# A nanobody against hydroxyisourate hydrolase

The starting design is a 123-residue nanobody that lies across several strands and loops of a hydroxyisourate hydrolase from Pseudomonadota.

Target sequence: MPGISVHVVDVSRGLPARGMRVEVTRIEPDGTRRRVGGGEIGDGGLLDDGALGRGDGVIAGLYEVELAVGDWFRAQGVDVGQPAFQESIVYRFGHAVPAEHVHLPIKLSPWGVSVWRGH

Starting nanobody: QVQLQESGGGLVQAGGSLRLSCTTSGLTFSNSVMSWFRQAPGEEREFVGAIGVNGDFTDYADSVKGRFTISRDNAKNTFYLQMNSLKTEDTAVYYCAAFDLELFFDDDDDWYWGQGTQVTVSS

A model of the two together, with the target as the first chain:
Amino acid sequence: MPGISVHVVDVSRGLPARGMRVEVTRIEPDGTRRRVGGGEIGDGGLLDDGALGRGDGVIAGLYEVELAVGDWFRAQGVDVGQPAFQESIVYRFGHAVPAEHVHLPIKLSPWGVSVWRGH
Amino acid sequence: QVQLQESGGGLVQAGGSLRLSCTTSGLTFSNSVMSWFRQAPGEEREFVGAIGVNGDFTDYADSVKGRFTISRDNAKNTFYLQMNSLKTEDTAVYYCAAFDLELFFDDDDDWYWGQGTQVTVSS
């Protein structure tokens, strides 16, 4: 089903980032932000939002995914400070063809992040 | 070809113990995240726990914390679930699952799954 999926792994510990909060918004041409999905990263490291994964509310446009990285690492017992170097990660991407699924695999550690479009 | 095979399931009385094993082939075990999941009839598959690639870090579902222990033996390409103080609600098919951190970027399901092994806890 065409939609948007997000998969987050903490590579510093080799674990899915289970419980990390994620928001997905669409940026309208006038700058207005519309929440289209979000929730927590689920047990397998995938964002727990089946509706978003099936494309509910997904139209062509600009999108951002925001990950609450600092809060998550602190909840894991990792001393990342306040604010953390990566307190949140915001990744803006375009979704021009709604019939094509966008998968975002995200590898992160307290000090770095790697995001690109998956296949 | 990646293969995961669970063993050690069976019938056990409440309060008892079982140890499940998951043997693997065709993946780089030392670079793979390993997890246990379970599924009771009519329920969604439920996370039990995970262990990181070098075994230093674990994560457990609240329902099993303190009763279940996950471990790995990289020399034997084997992943274990020690289940103690079993309850009837632990009755399920248990699955081992893995993904390779270097192959994480495909949009296919990154997880490889075993066939499952039945655990039945009787009162």
């Amino acid at each position: 089903m065409p939609g948007i999926s997000v998969h987050v792994v903490d590579v510093s510990r080799g674990l899915p980032a289970r419980g990390m909060r994620v928001e997905v918004t669409r940026i309208e041409p006038d700058g207005t932000r519309r929440r289209v999905g979000g929730g927590e990263i689920g047990d397998g490291g995938l964002l727990d939002d089946g509706a978003l994964g099936r494309g509910d509310g997904v139209i062509a446009g600009l999108y951002e995914v925001e990950l609450a990285v600092g809060d998550w690492f602190r909840a894991q017992g990792v001393d990342v400070g306040q604010p953390a170097f990566q307190e949140s990660i915001v990744y803006r991407f375009g979704h021009a063809v709604p019939a094509e699924h966008v998968h975002l695999p995200i590898k992160l550690s307290p000090w770095g992040v790697s995001v690109w479009r998956g296949h | 070809q990646v293969q995961l095979q669970e063993s050690g399931g069976g019938l056990v009385q409440a309060g008892g113990s079982l140890r499940l094993s998951c043997t693997t082939s065709g993946l780089t075990f030392s670079n793979s995240v390993m997890s246990w999941f379970r599924q009771a009839p009519g329920e969604e598959r439920e996370f039990v726990g995970a262990i990181g690639v070098n075994g230093d870090f674990t994560d457990y579902a609240d329902s099993v914390k303190g009763r279940f222990t996950i471990s790995r033996d990289n020399a034997k390409n084997t992943f274990y679930l020690q289940m103690n103080s079993l309850k009837t609600e632990d009755t399920a098919v248990y699955y081992c699952a893995a993904f390779d951190l270097e192959l994480f970027f495909d949009d296919d399901d990154d997880w490889y799954w075993g066939q499952g092994t039945q655990v039945t806890v009787s009162s």

All structures and changes in binding described here are computed, not measured. Numbering runs sequentially along each chain, without an antibody scheme.

The nanobody's CDR3 supplies much of the contact: F104 lies among target H7, V9, P105, I106 and K107, D110 hydrogen-bonds to target H7, and W111 rests on target P16 and G44. From CDR1, V33 meets target G14 and P16. From CDR2, F57 lies against target R13 and D59 forms a salt bridge with target R18, while framework F47 covers target R18 and D43.

Each design modifies the best one so far, the incumbent, and is compared with it. All changes are in the nanobody.

## CDR3 and the target's strands

What happens when D106L and D110H remove two negative charges from CDR3? D106 only grazes target H103, while D110 leans on target H7 and hydrogen-bonds to it. Predicted affinity falls sharply. No reliable complex emerges, so there are no new contacts to inspect, though histidine may be a poor substitute for a carboxylate beside H7.

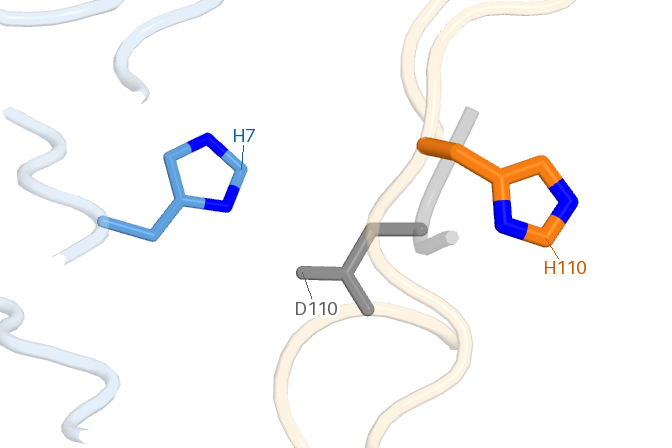
D110H is shown beside target H7, with the old side chain gray, the new one orange and the target blue. Each close-up shows one of several predicted models, with close polar atoms joined by dashes; the text counts only contacts that most of the models share.

How does the interface respond to V33I with F105G? V33 contacts target G14 and P16, and F105 lies against target P105, K107 and W116. The pair is expected to enhance affinity and becomes the incumbent. I33 also reaches target L15, and although G105 makes only light contact, nanobody F104 now meets W116. Removing one ring may let its neighbor settle in, apparently outweighing the loss of nanobody L101's backbone hydrogen bond to K107.

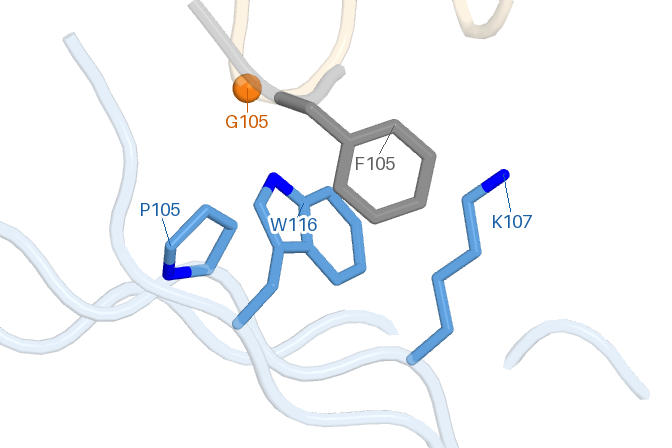
F105G is shown with target P105, K107 and W116.

What follows from A50N and F104W? A50 brushes target L15, and F104 is surrounded by target H7, V9, P105, I106, K107 and W116. This design is predicted to be strongly deleterious, and it cannot be placed on the target with confidence. Tryptophan may be too large for the site, or asparagine too polar beside L15.

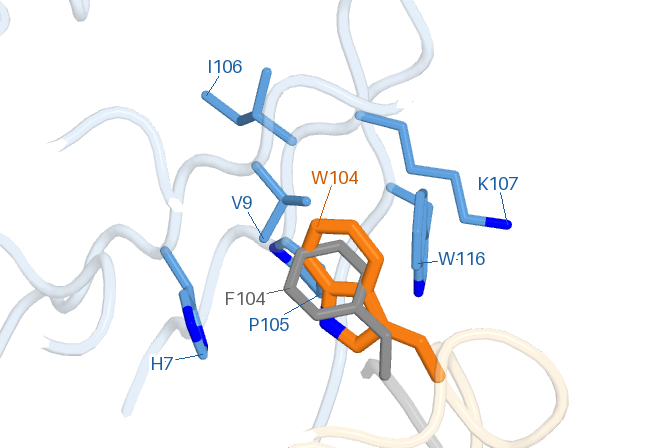
F104W is shown among target H7, V9, P105, I106, K107 and W116.

## The R13 loop and the neighboring strands

Where do F57N and L101P lead? F57 rests against target R13, and L101 against target V9. Predicted affinity is much lower, and the binding geometry is uncertain. Asparagine offers arginine no aromatic face, while proline restricts the CDR3 backbone and removes an amide hydrogen; either could be responsible.

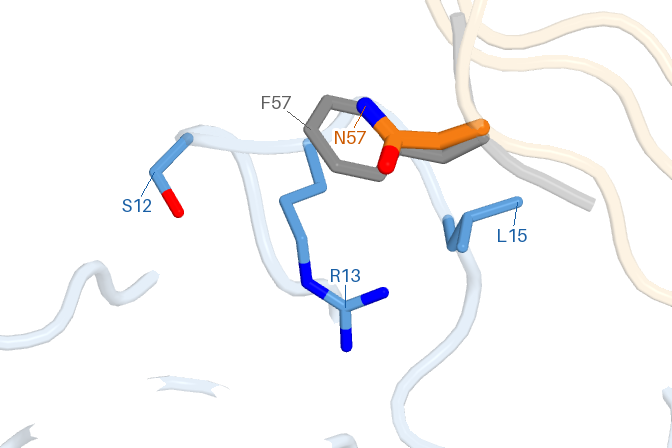
F57N is shown near target S12, R13 and L15.

What about F57Y together with F99L? F57 contacts target R13, and in the incumbent F99 lies against target H7. Predicted affinity rises, and both changes are carried forward. Y57 keeps R13 and adds target L15, while L99 only skims H7 and V9. Nanobody D110 regains its hydrogen bond to H7 and L101 its bond to target K107, though framework F37 leaves target D43. The smaller leucine may give CDR3 room to make these bonds.

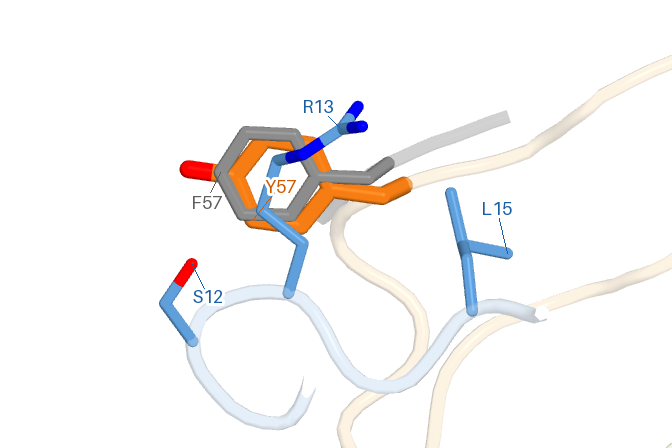
F57Y is shown near target S12, R13 and L15.

How do I33Y and D110T fare? I33 fits against target G14, L15 and P16, and D110 now hydrogen-bonds to both H7 and H103 of the target. The combination is expected to reduce affinity greatly and yields no dependable structure. Tyrosine may crowd the surface that isoleucine fits, and threonine lacks the charge that could help aspartate hold the histidines.

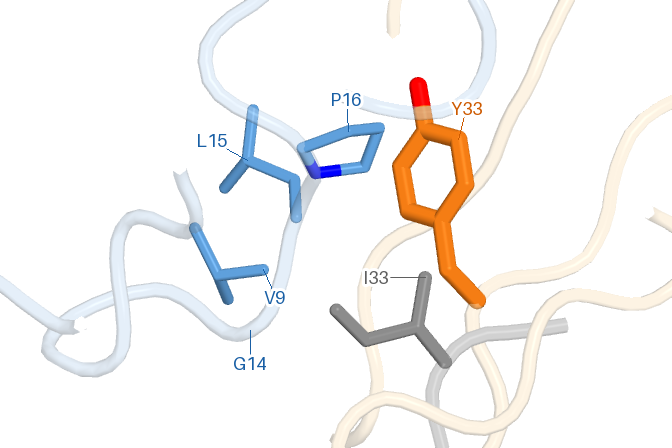
I33Y is shown against target V9, G14, L15 and P16.

## CDR3 beside the target's histidines

What is the effect of L99I and D108N? L99 lightly contacts target H7 and V9, and D108 sits loosely by target H101, H103 and H119. The pair is predicted to be neutral, so the incumbent stays. I99 also brushes target G44, and N108 drifts toward target S5 and L46. All these contacts are faint, which may explain why conservative changes matter little.

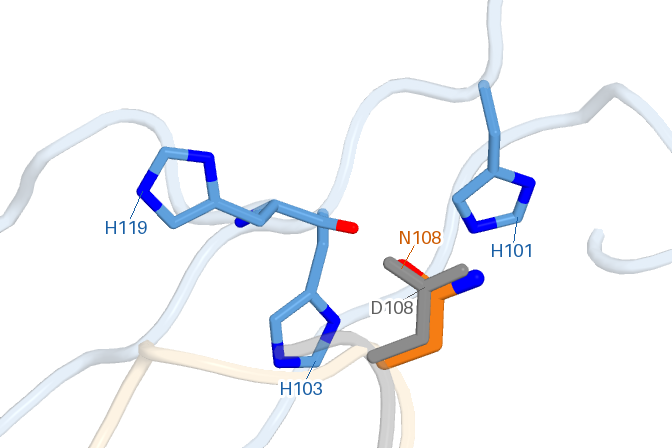
D108N is shown near target H101, H103 and H119.

And if the changes are Y57I and D108V? Y57 covers target R13 and L15, while D108 skirts target H101, H103 and H119. Predicted affinity is lower. I57 keeps both partners and V108 presses against H103, but hydrogen bonds disappear from nanobody L101 to target K107, G105 to target H119, and D110 to target H7. A branched valine may shift the loop, gaining local contact at the expense of bonds elsewhere.

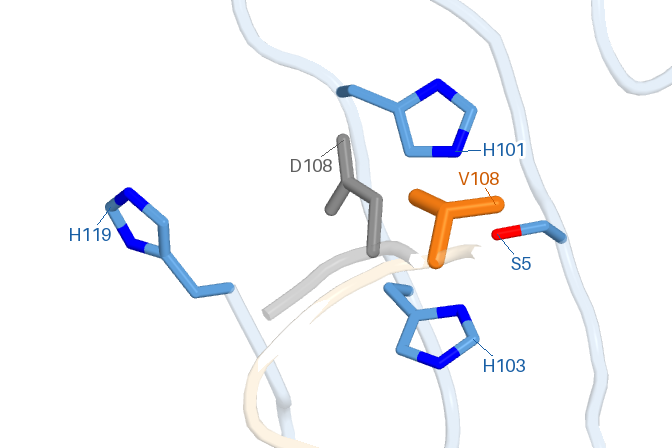
D108V is shown near target S5, H101, H103 and H119.

What comes of pairing F104H with D108S? F104 fills the site around target V9, I106 and W116, and D108 has only glancing contact with the target's histidines. Predicted affinity drops steeply, with no trustworthy arrangement of the two chains. Since D108N appeared in a neutral design, suspicion falls mainly on putting a smaller, polar ring in F104's largely nonpolar surroundings.

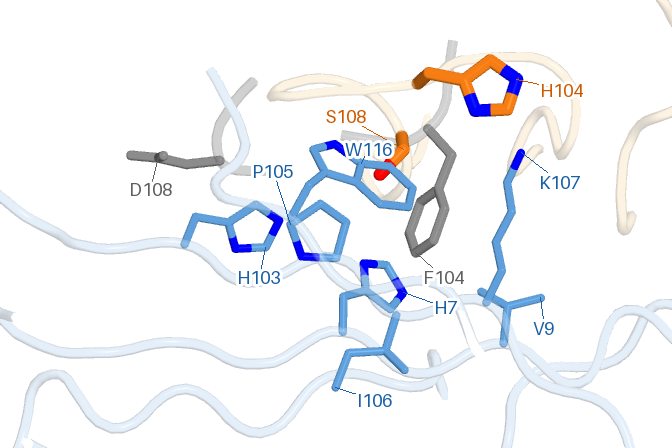
F104H and D108S are laid onto the incumbent's pose, with target H7, V9, H103, P105, I106, K107 and W116.

How does I33Y behave alongside D107N? I33 lies on target G14, L15 and P16, and D107 just reaches target H103 and H119. This is predicted to be highly deleterious, and the complex is again unresolved. I33Y has now appeared with different partners and the same result, which suggests that there is too little room for tyrosine.

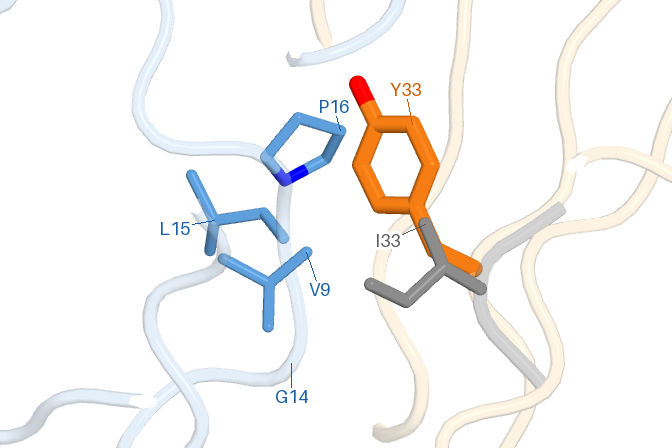
I33Y is shown with target V9, G14, L15 and P16.

What do D107S and D108P do to the loop? Both aspartates lightly touch target H103 and H119, and D108 also approaches target H101. Predicted affinity is essentially unchanged, and neither change is kept. S107 hydrogen-bonds to H103 through its backbone, P108 remains loosely engaged, and nanobody L99 moves closer to target V9. These two negative charges appear dispensable.

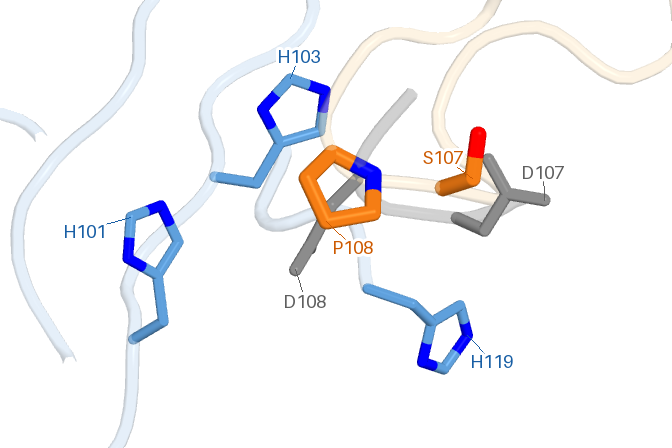
D108P and D107S are shown near target H101, H103 and H119.

## The L15 surface and the V9 site

What results from I33L with Y57T? I33 contacts target G14, L15 and P16, and Y57 contacts target R13 and L15. The design is expected to reduce affinity substantially. Yet both new residues keep those partners, and L33 adds target V9. Nanobody L101 loses its hydrogen bond to target K107, and threonine offers less surface than tyrosine, but the contacts hardly explain so large an effect.

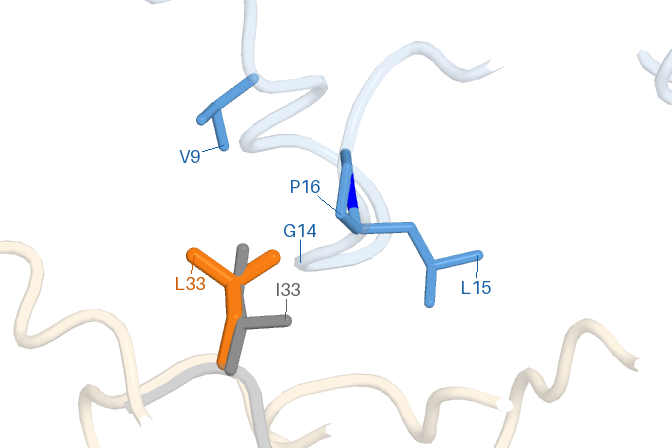
I33L is shown against target V9, G14, L15 and P16.

How does the complex take Y57M and F104E? Y57 lies over target R13 and L15, and F104 over target V9, I106 and their neighbors. Predicted affinity is far lower, and no convincing binding mode is found. Even with target K107 nearby, burying glutamate in a mostly nonpolar site is likely to be costly, and losing the ring at 57 may add to that cost.

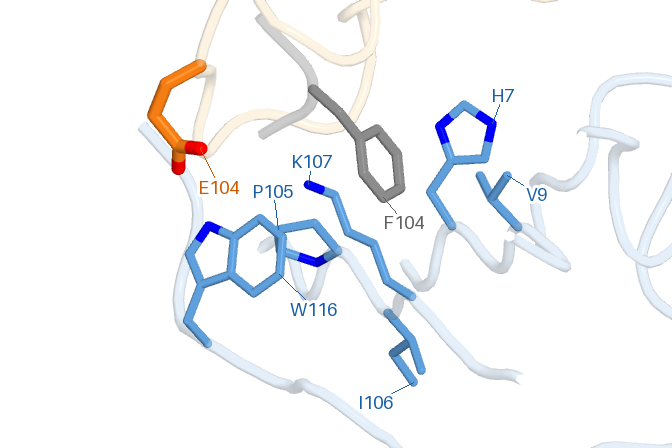
F104E is laid onto the incumbent's pose among target H7, V9, P105, I106, K107 and W116.

What if bulk moves along CDR3, through L99A and L101F? L99 grazes target H7 and V9, and L101's backbone hydrogen-bonds to target K107. Predicted affinity falls. A99 makes no lasting contact, F101 reaches target V9, V11 and G14, and nanobody E102 gains a backbone bond to K107. However, nanobody I33 and Y57 both lose target L15, and F104 trades target P105 for P16. The new ring may push the nanobody out of its earlier fit.

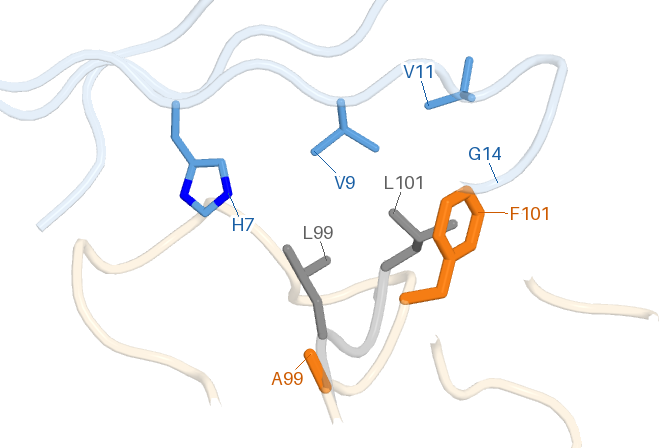
L101F and L99A are shown with target H7, V9, V11 and G14.

What happens when I51S and F104Y each introduce a hydroxyl? I51 is at the fringe of target G14 and L15, and F104 occupies its site by target V9 and I106. The pair is predicted to be severely deleterious. S51 stays marginal, while Y104 keeps phenylalanine's contacts and adds hydrogen bonds to the backbone of target H7 and I106, so the contacts do not account for the result. Burying the hydroxyl may cost more than it returns, or serine may weaken the support beneath CDR2.

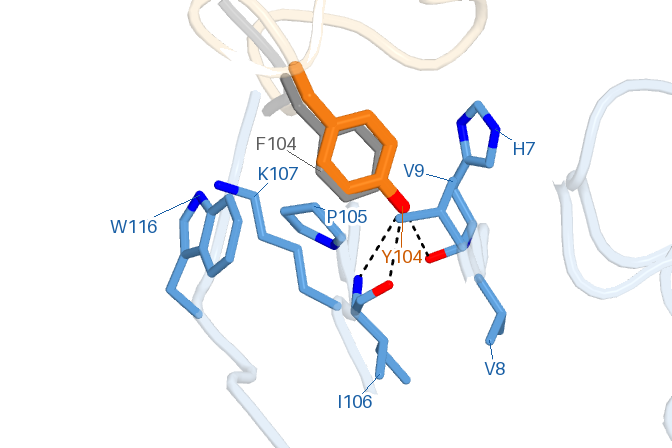
F104Y is shown among target H7, V8, V9, P105, I106, K107 and W116.

Where do F104Q and D110Y leave the interface? F104 nestles against target V9, I106 and W116, and D110 bonds to target H7 and H103. Predicted affinity falls a long way, and the nanobody's position cannot be established. Glutamine probably fills the nonpolar site poorly, and tyrosine puts a bulky neutral group where a compact carboxylate sat.

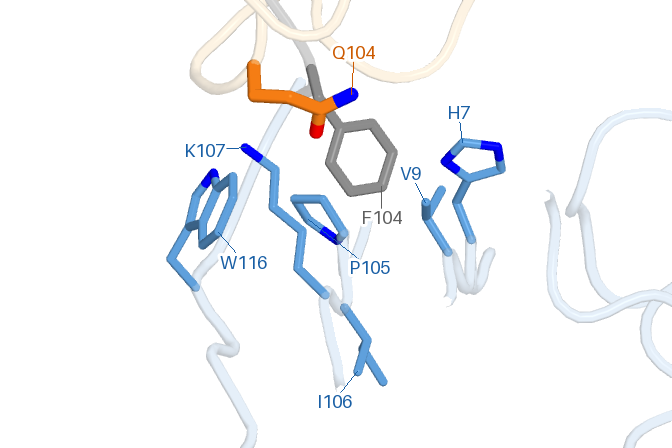
F104Q is shown among target H7, V9, P105, I106, K107 and W116.

## CDR2 at G14 and CDR3 at H103

What is the outcome of V53I with Y57K? V53 just brushes target G14, and Y57 spans target R13 and L15. These changes are expected to reduce affinity. I53 comes no closer to G14, and K57 keeps R13 but loses L15, although nanobody L99 gains contact with target V9. A positive lysine beside arginine is probably a poorer match than an aromatic ring.

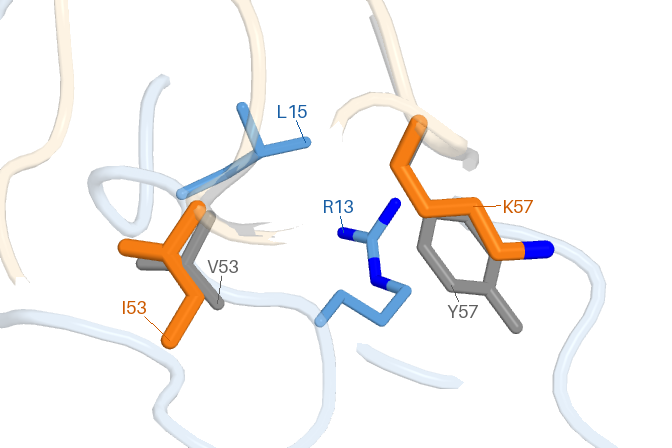
Y57K and V53I are shown near target R13 and L15.

What do two prolines, V53P and D108P, bring? V53 has slight contact with target G14, as D108 does with target H101, H103 and H119. Predicted affinity rises sharply, and this design becomes the incumbent. P53 sits firmly against G14, while P108 remains peripheral. Because D108P earlier belonged to a neutral pair, V53P is the likelier source, perhaps by stiffening CDR2 against the exposed glycine, though neither change is tested alone.

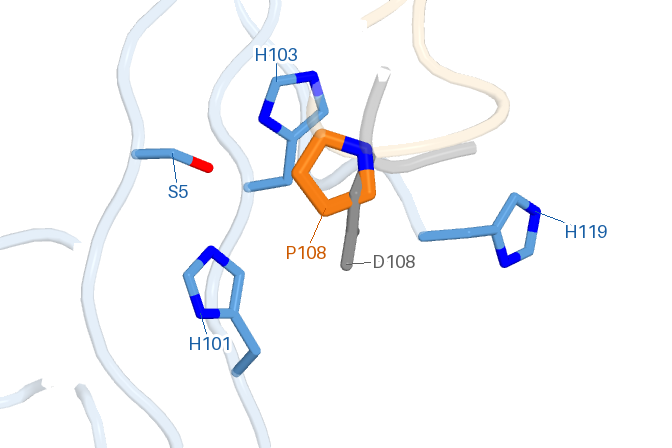
D108P is shown near target S5, H101, H103 and H119.

## The whole interface

This last design is the best overall. It carries V33I, V53P, F57Y, F99L, F105G and D108P, its modelled interface is confident, and its predicted affinity is much higher than that of the start.

Final nanobody: QVQLQESGGGLVQAGGSLRLSCTTSGLTFSNSIMSWFRQAPGEEREFVGAIGPNGDYTDYADSVKGRFTISRDNAKNTFYLQMNSLKTEDTAVYYCAALDLELFGDDPDDWYWGQGTQVTVSS

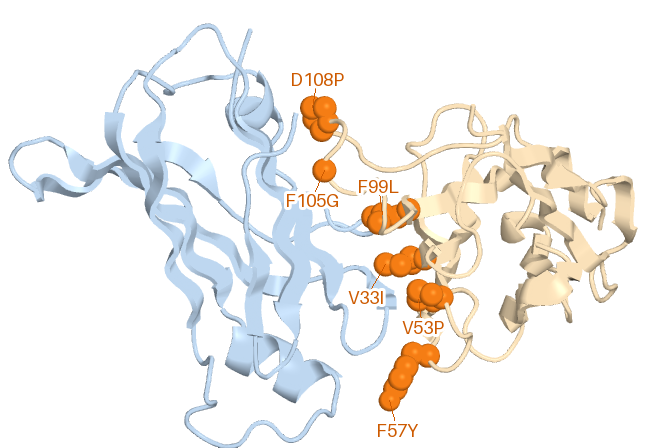
The final complex shows the target in pale blue, the nanobody in pale orange and the changed side chains as orange spheres.

The predictions favor phenylalanine at nanobody position 104, in the site formed by target H7, V9, P105, I106, K107 and W116, and aspartate at 110, bonded to target H7 and H103. Every design replacing either has much lower predicted affinity, although each also carries a second change.

Along the target's stretch from R13 to P16, they favor close nonpolar fit: isoleucine at nanobody 33, proline at 53 and an aromatic ring at 57. Nanobody F47, W111 and the D59 salt bridge to target R18 persist throughout the comparison of start and finish, but are never varied.

In CDR3, the favored design has a mid-sized aliphatic residue at 99 and glycine at 105. Backbone hydrogen bonds run from G105 to target H119, D107 to target H103 and D109 to target H7, while the charges at 107 and 108 seem optional. The predictions argue against tyrosine at 33, larger or more polar residues at 104, nonaromatic residues at 57, and added bulk that gains one contact while displacing others.